A valine in a loop of the target, an HNH endonuclease signature motif containing protein, offers a binder both a hydrophobic side chain to cover and a backbone to hydrogen bond with. Its partner here is a helical minibinder of 67 residues. All structures and binding effects below are model predictions, so experiments might show something different.

Target sequence: MVAMKTDGIEEKELQPNIPDETTVPGKRKGSKTTVETRPDQASFAEAVRNNCYDQCVITGSRLRQRTEAAHLMEHRNGGVDHYTNGLLLRHDIHDLFDANMIAIHPVTLEVNILAEALAVDHDLAAYQGEFIKPLRKPINTDFLKHRRQVFQHRNQT

Starting binder: QELSEEQLRRAIARLRARLERIAEKGGAAAENSRRNLEELPSADNPESRRRLPPFLQDEIEEIAREQ

That valine, target Val107, is surrounded by binder Leu19, Phe55, Leu56 and Glu59, while binder Asn32 and Asn36 hydrogen bond to its backbone. Nearby, binder Ile22, Lys25 and Ala29 gather around target Phe131. On the binder's fourth helix, Asp58 forms a salt bridge with target Lys145, and Glu59 and Glu62 hydrogen bond to target His105 and Gln152, respectively. Each step edits the baseline, meaning the best design so far, and is judged against it.

The first step changes binder leucine 19 to tyrosine and arginine 35 to glutamate, and predicted affinity decreases sharply. In the baseline, Leu19 on the first helix rests on target Val107, and Arg35 on the second lies against target Pro138. The variant cannot be placed reliably, so crowding by the ring and the charge reversal both remain possible causes. Neither edit is kept.

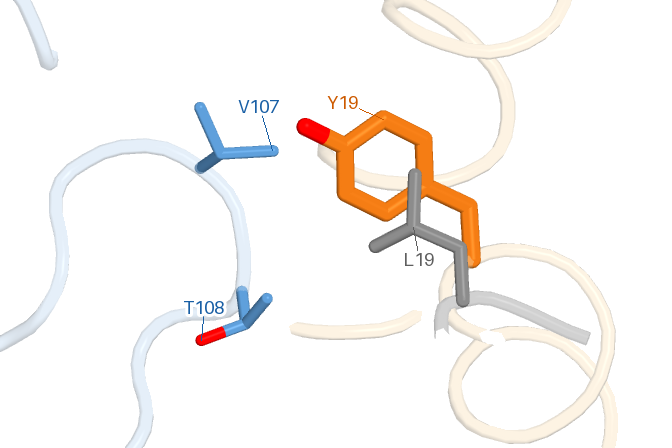
Leucine 19 to tyrosine, with the old side chain in gray, the new one in orange, and target Val107 and Thr108 in blue. These views use one predicted model apiece and draw its polar contacts as dashes; a bond that most other predictions lack is treated as absent in the text.

Changing asparagine 36 to tyrosine is predicted to be highly deleterious. The asparagine amide reaches from the second helix to the backbone of target Val107, and with tyrosine no dependable binding mode emerges. Tyrosine can hydrogen bond too, but its hydroxyl probably sits too far out to substitute.

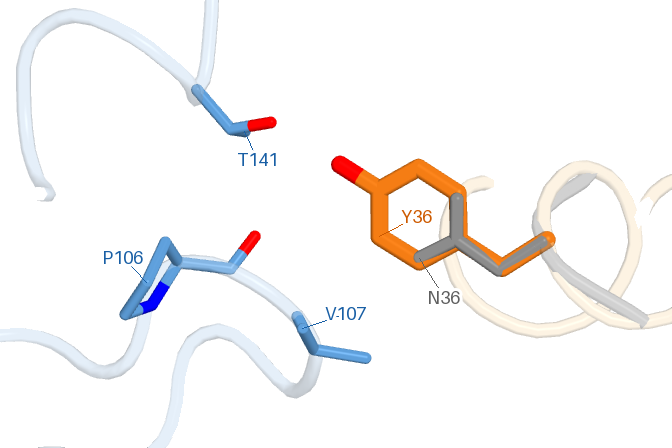
Asparagine 36 to tyrosine, overlaid on the baseline pose beside target Pro106, Val107 and Thr141.

At the same position, asparagine 36 to phenylalanine is predicted to be very damaging. The binder's placement is again uncertain, and this side chain has no polar group to offer the backbone of target Val107. Both aromatic results suggest that a bulky ring is a poor replacement for the compact amide.

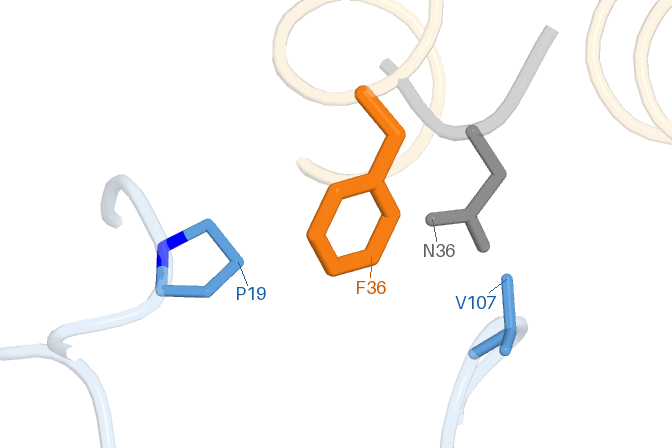
Asparagine 36 to phenylalanine, with target Pro19 and Val107.

With isoleucine 22 to valine and arginine 35 to lysine, predicted affinity decreases greatly. Binder Ile22 ordinarily covers target Thr108 and Phe131, and Arg35 meets target Pro138, but the variant yields no trustworthy complex. Both edits look conservative, yet each shortens a contacting side chain, which may loosen the packing.

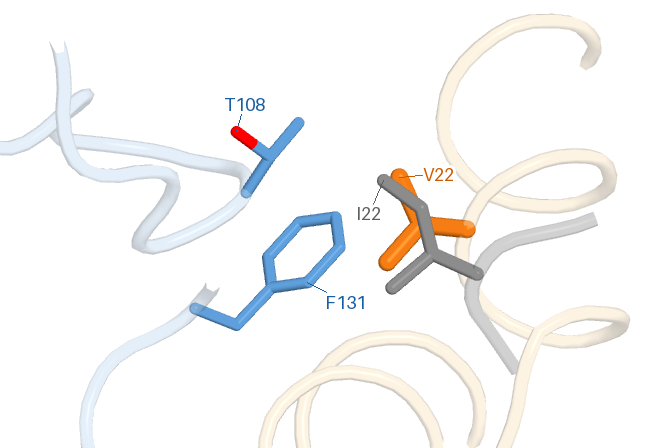
Isoleucine 22 to valine, with target Thr108 and Phe131.

Pairing isoleucine 22 to proline with aspartate 58 to tyrosine is predicted to be strongly deleterious. The original residues supply packing against target Thr108 and Phe131 and the salt bridge to target Lys145; their replacements cannot be located with confidence. Proline lacks a backbone amide hydrogen and may disrupt the first helix, though the lost charge could also matter.

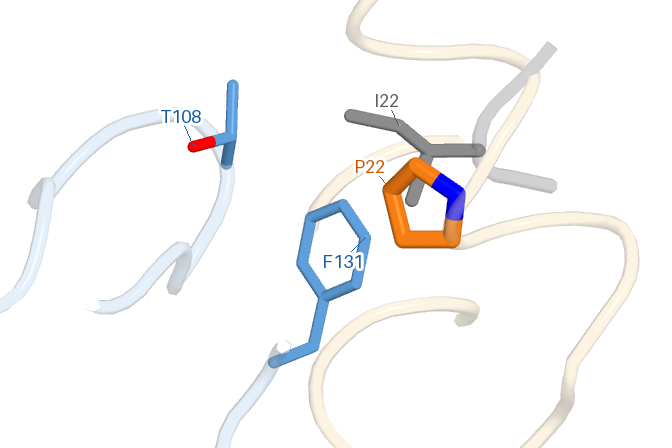
Isoleucine 22 to proline, with target Thr108 and Phe131.

The next step changes proline 41 to glutamine and proline 54 to aspartate, and predicted affinity increases. Position 41, in the second helix, has no lasting contact before or after. In the fourth helix, Pro54 grazes target Lys145, whereas Asp54 lightly touches both Lys145 and target Asp142. Removing prolines may steady the helices, and an acid may suit the nearby lysine, but the contributions cannot be separated. Both edits enter the baseline.

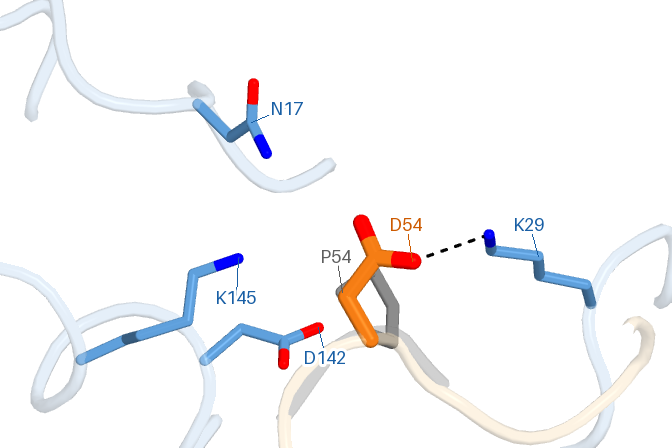
Proline 54 to aspartate, with the old binder overlaid on the new pose near target Asn17, Lys29, Asp142 and Lys145.

Combining alanine 28 to tryptophan with arginine 51 to aspartate is predicted to be neutral. Binder Ala28 lies against target Pro134 and Leu135, and tryptophan extends that patch to Leu109, Ile132 and Lys133. Position 51, in the third helix, makes no steady contact either way. The pose shifts, so that binder Arg18 hydrogen bonds to target His105 but approaches the like charge of target Arg148. Meanwhile, binder Lys25, Asn32 and Arg35 lose their packing against target Phe131, Leu109 and Pro138, respectively. Gains and losses appear to cancel, and the baseline stands.

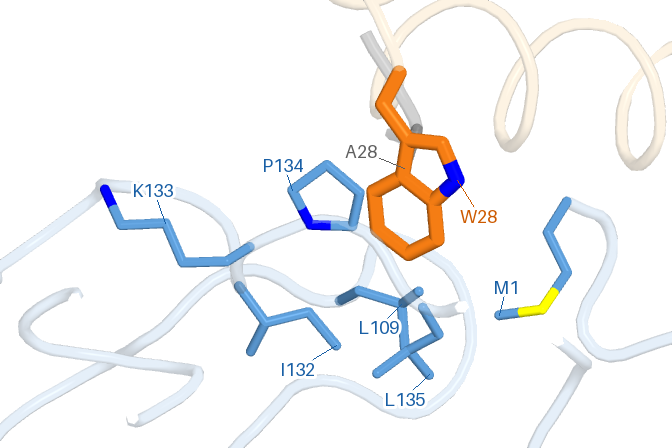
Alanine 28 to tryptophan, with the old binder overlaid on the new pose near target Leu109, Ile132, Lys133, Pro134 and Leu135.

Editing arginine 51 to phenylalanine and proline 53 to tryptophan is predicted to be severely damaging. Neither binder Arg51 nor the loop residue Pro53 holds a steady contact with the target, and the variant has no convincing placement. The contacts do not explain this result.

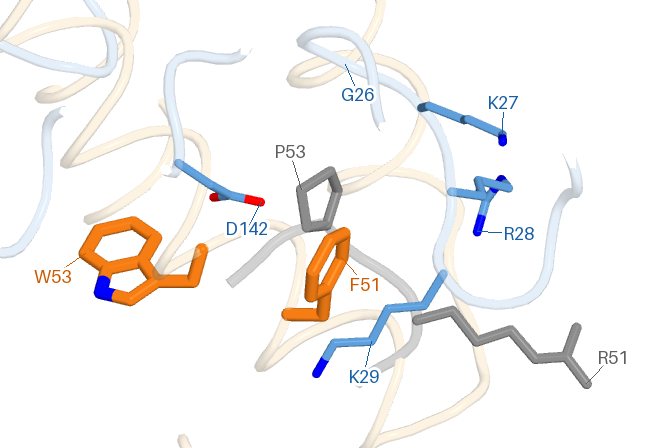
Arginine 51 to phenylalanine and proline 53 to tryptophan, overlaid on the baseline pose near target Gly26, Lys27, Arg28, Lys29 and Asp142.

When the edit is asparagine 36 to serine, predicted affinity decreases. The hydrogen bond to the backbone of target Val107 gives way to a glancing contact. Serine is polar but probably too short, so together with the aromatic variants it suggests that this position needs asparagine's particular reach as well as its polarity.

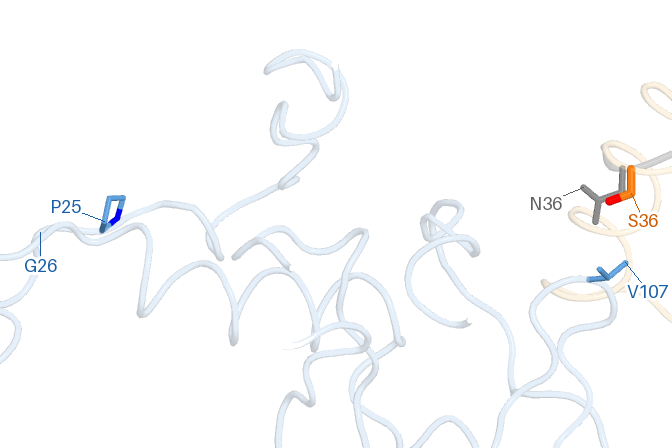
Asparagine 36 to serine, with target Pro25, Gly26 and Val107.

Together, leucine 15 to valine and alanine 28 to proline are predicted to be highly deleterious. Binder Leu15 only brushes target Val107, while Ala28 sits against target Pro134 and Leu135. The new contacts are uncertain. Both replacements favor helices less than the originals do, so the cost may lie in the binder's fold.

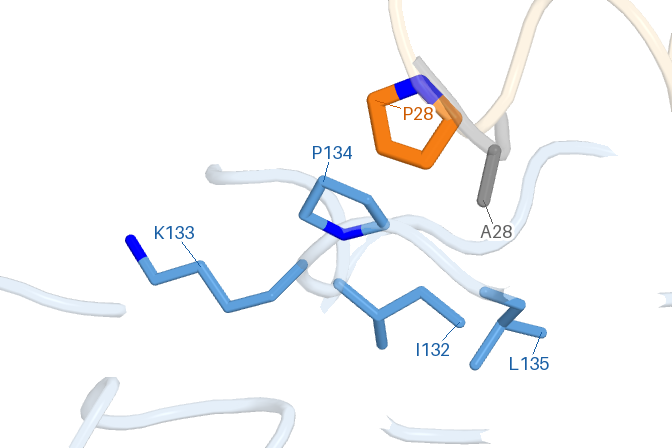
Alanine 28 to proline, with target Ile132, Lys133, Pro134 and Leu135.

After leucine 56 to tyrosine and glutamate 62 to arginine, predicted affinity decreases steeply. In the baseline, Leu56 covers target Val107, and Glu62 forms a salt bridge with target Arg148 alongside its hydrogen bond to Gln152. No reliable complex is predicted for the variant. Repulsion between the arginines is a plausible cause, as is crowding by tyrosine.

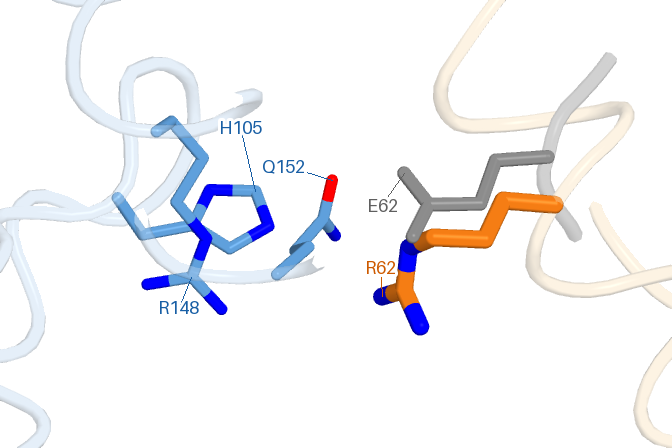
Glutamate 62 to arginine, with target His105, Arg148 and Gln152.

The edit of serine 42 to threonine is predicted to be tolerated, with essentially no change. Neither side chain engages the target steadily from this spot in the second helix, which fits the result. The baseline keeps serine.

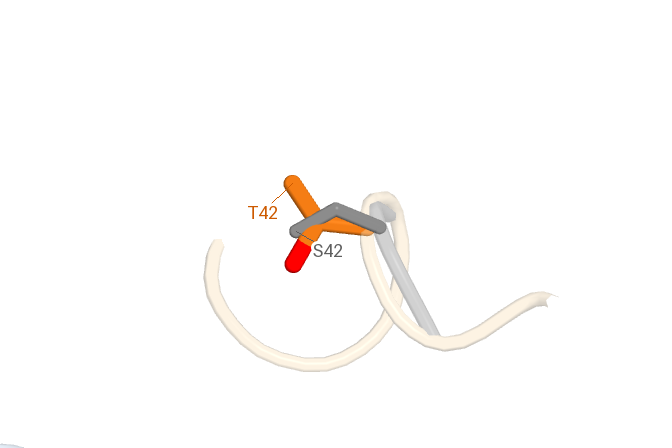
Serine 42 to threonine, with the old binder overlaid on the new pose and no target residue near enough to draw.

Changing alanine 29 to methionine and glutamate 59 to aspartate is predicted to be very damaging. Binder Ala29 fits against target Phe131. Glu59 lies along target His105 and Val107, hydrogen bonding to the histidine and pairing with target Arg148. The variant's position is unresolved, but methionine may be too long for its space, and aspartate too short to reach its partners.

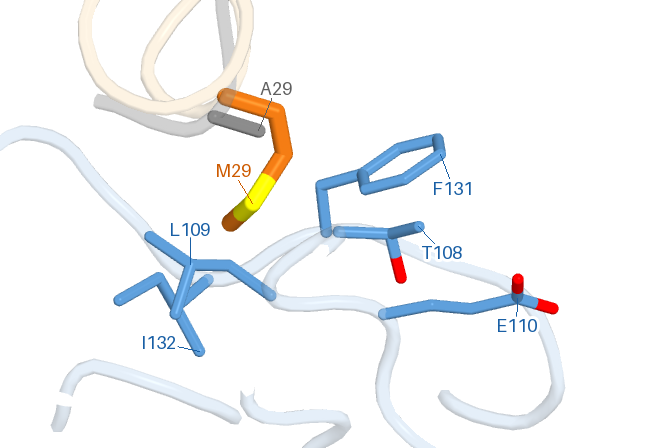
Alanine 29 to methionine, overlaid on the baseline pose beside target Thr108, Leu109, Glu110, Phe131 and Ile132.

A step combining alanine 30 to glycine and serine 33 to alanine is predicted to be beneficial. Neither position in the second helix has a persistent target contact before or after, but binder Ala28 gains packing against target Ile132. A small adjustment in how the helix sits may be responsible, though neither edit can be credited alone. Both are carried forward.

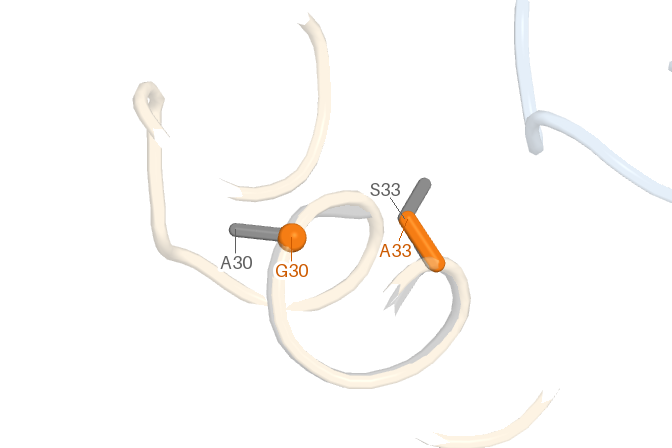
Serine 33 to alanine and alanine 30 to glycine, with no target residue near enough to draw.

With lysine 25 to histidine and glutamate 59 to lysine, predicted affinity decreases sharply. Where binder Lys25 lies against target Phe131, histidine hardly reaches it. Lys59 still contacts target His105 and Val107 but loses the hydrogen bond to the histidine, and its positive charge may be unwelcome near target Arg148. A new hydrogen bond from binder Asn32 to the backbone of target Pro106 apparently cannot compensate.

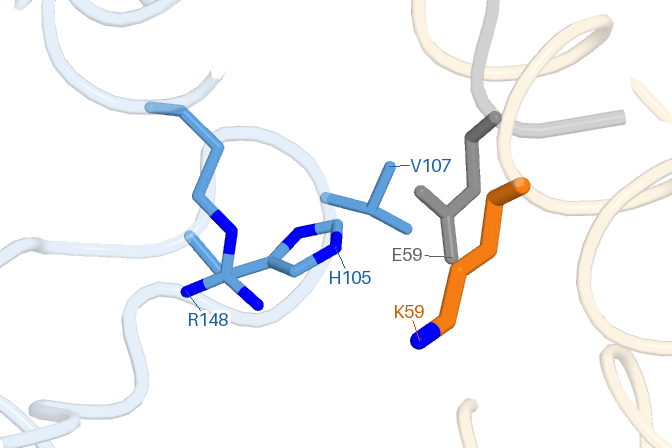
Glutamate 59 to lysine, with target His105, Val107 and Arg148.

Pairing alanine 28 to proline with aspartate 58 to alanine is predicted to be strongly deleterious. Proline retains the contacts with target Pro134 and Leu135 but gives up Ile132, and Ala58 loses the salt bridge to target Lys145. Either loss, or strain from proline in the helix, could account for the result.

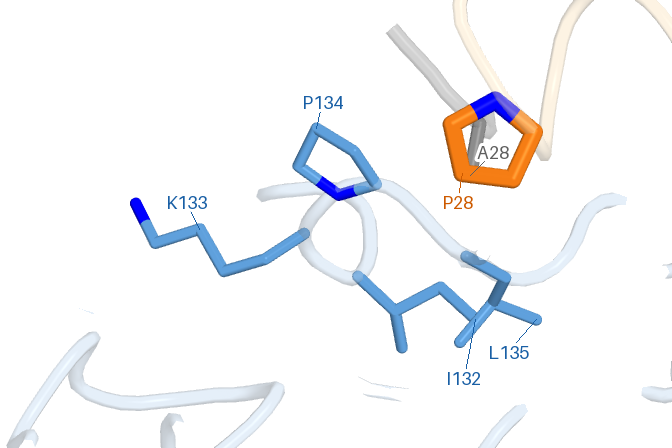
Alanine 28 to proline, beside target Ile132, Lys133, Pro134 and Leu135.

Editing isoleucine 22 to alanine and lysine 25 to serine is predicted to be severely damaging. Both original side chains lean on target Phe131, with Ile22 also covering target Thr108, and the variant finds no dependable placement. The smaller residues probably leave too little hydrocarbon against the aromatic ring.

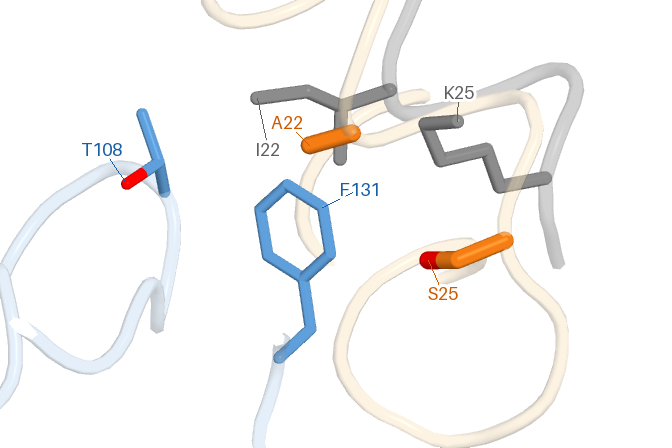
Isoleucine 22 to alanine and lysine 25 to serine, with target Thr108 and Phe131.

On changing alanine 29 to glycine, predicted affinity decreases greatly. Alanine's methyl group rests on target Phe131, which glycine only skims. The effect spreads, as binder Lys25 loses its packing on that ring and Ala28 loses target Ile132 and Leu135. The methyl seems to seat this whole patch, and a second glycine beside binder Gly30 may also loosen the helix.

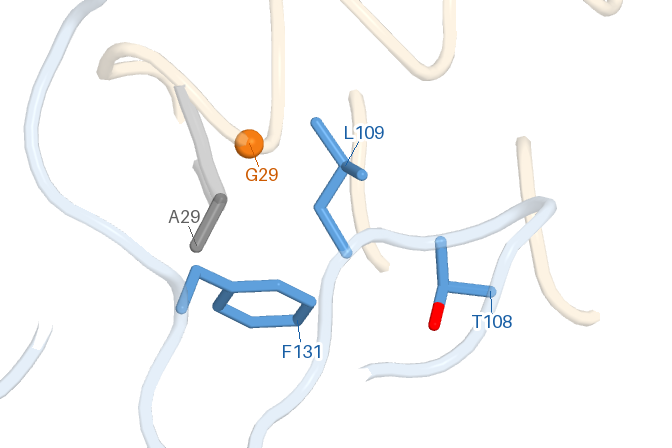
Alanine 29 to glycine, with target Thr108, Leu109 and Phe131.

The edit of phenylalanine 55 to serine is predicted to be advantageous. From the fourth helix, the ring contacts target Pro106, Val107, Thr141 and Asp142, whereas serine keeps only Pro106. Reduced packing does not itself explain a gain. Perhaps a small polar residue better suits the neighboring threonine and aspartate, or lets the helix settle. The edit is kept.

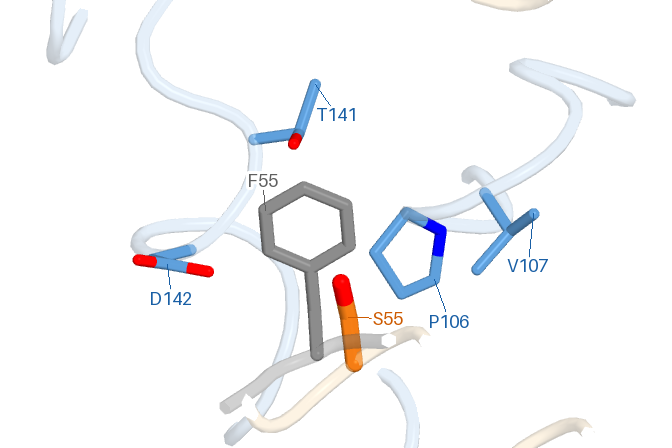
Phenylalanine 55 to serine, with target Pro106, Val107, Thr141 and Asp142.

This baseline is the best design overall, with predicted affinity far above that of the start and a confidently modelled interface. It carries alanine 30 to glycine, serine 33 to alanine, proline 41 to glutamine, proline 54 to aspartate and phenylalanine 55 to serine. Binder Asp54, in place of Asp58, now forms the salt bridge with target Lys145.

Final binder: QELSEEQLRRAIARLRARLERIAEKGGAAGENARRNLEELQSADNPESRRRLPDSLQDEIEEIAREQ

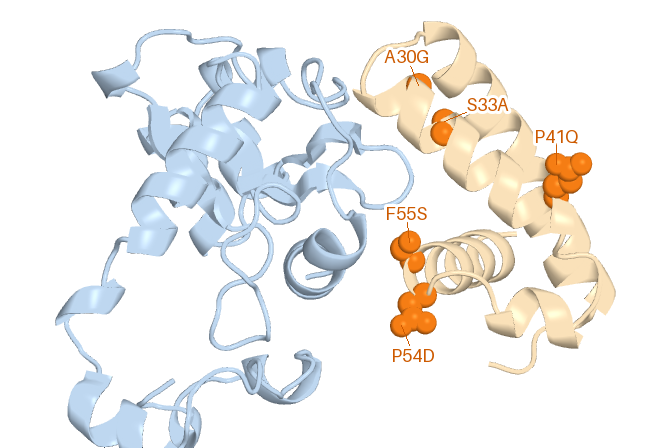
The final complex, with the target in pale blue, the binder in pale orange and side chains that differ from the start as orange spheres.

The predictions favor a binder that fits closely around target Val107 and Phe131. The clearest evidence comes from single edits, which favor asparagine at binder position 36 to reach the valine's backbone, alanine at 29 to meet the aromatic ring, and serine over phenylalanine at 55. Paired edits support, less directly, leucines at 19 and 56 around the valine, and isoleucine at 22 and lysine at 25 against the ring. Binder Ala28 and the untested Asn32 complete these patches.

Along the fourth helix, the predictions favor acids, with aspartate near target Lys145 and glutamates at binder positions 59 and 62 facing target His105, Arg148 and Gln152. They disfavor designs that put positive charges in place of those glutamates, introduce prolines into helices, crowd the valine with aromatic rings or trim the side chains around target Phe131. Extra contact alone does not ensure higher predicted affinity, and positions with no steady target contact can still influence it.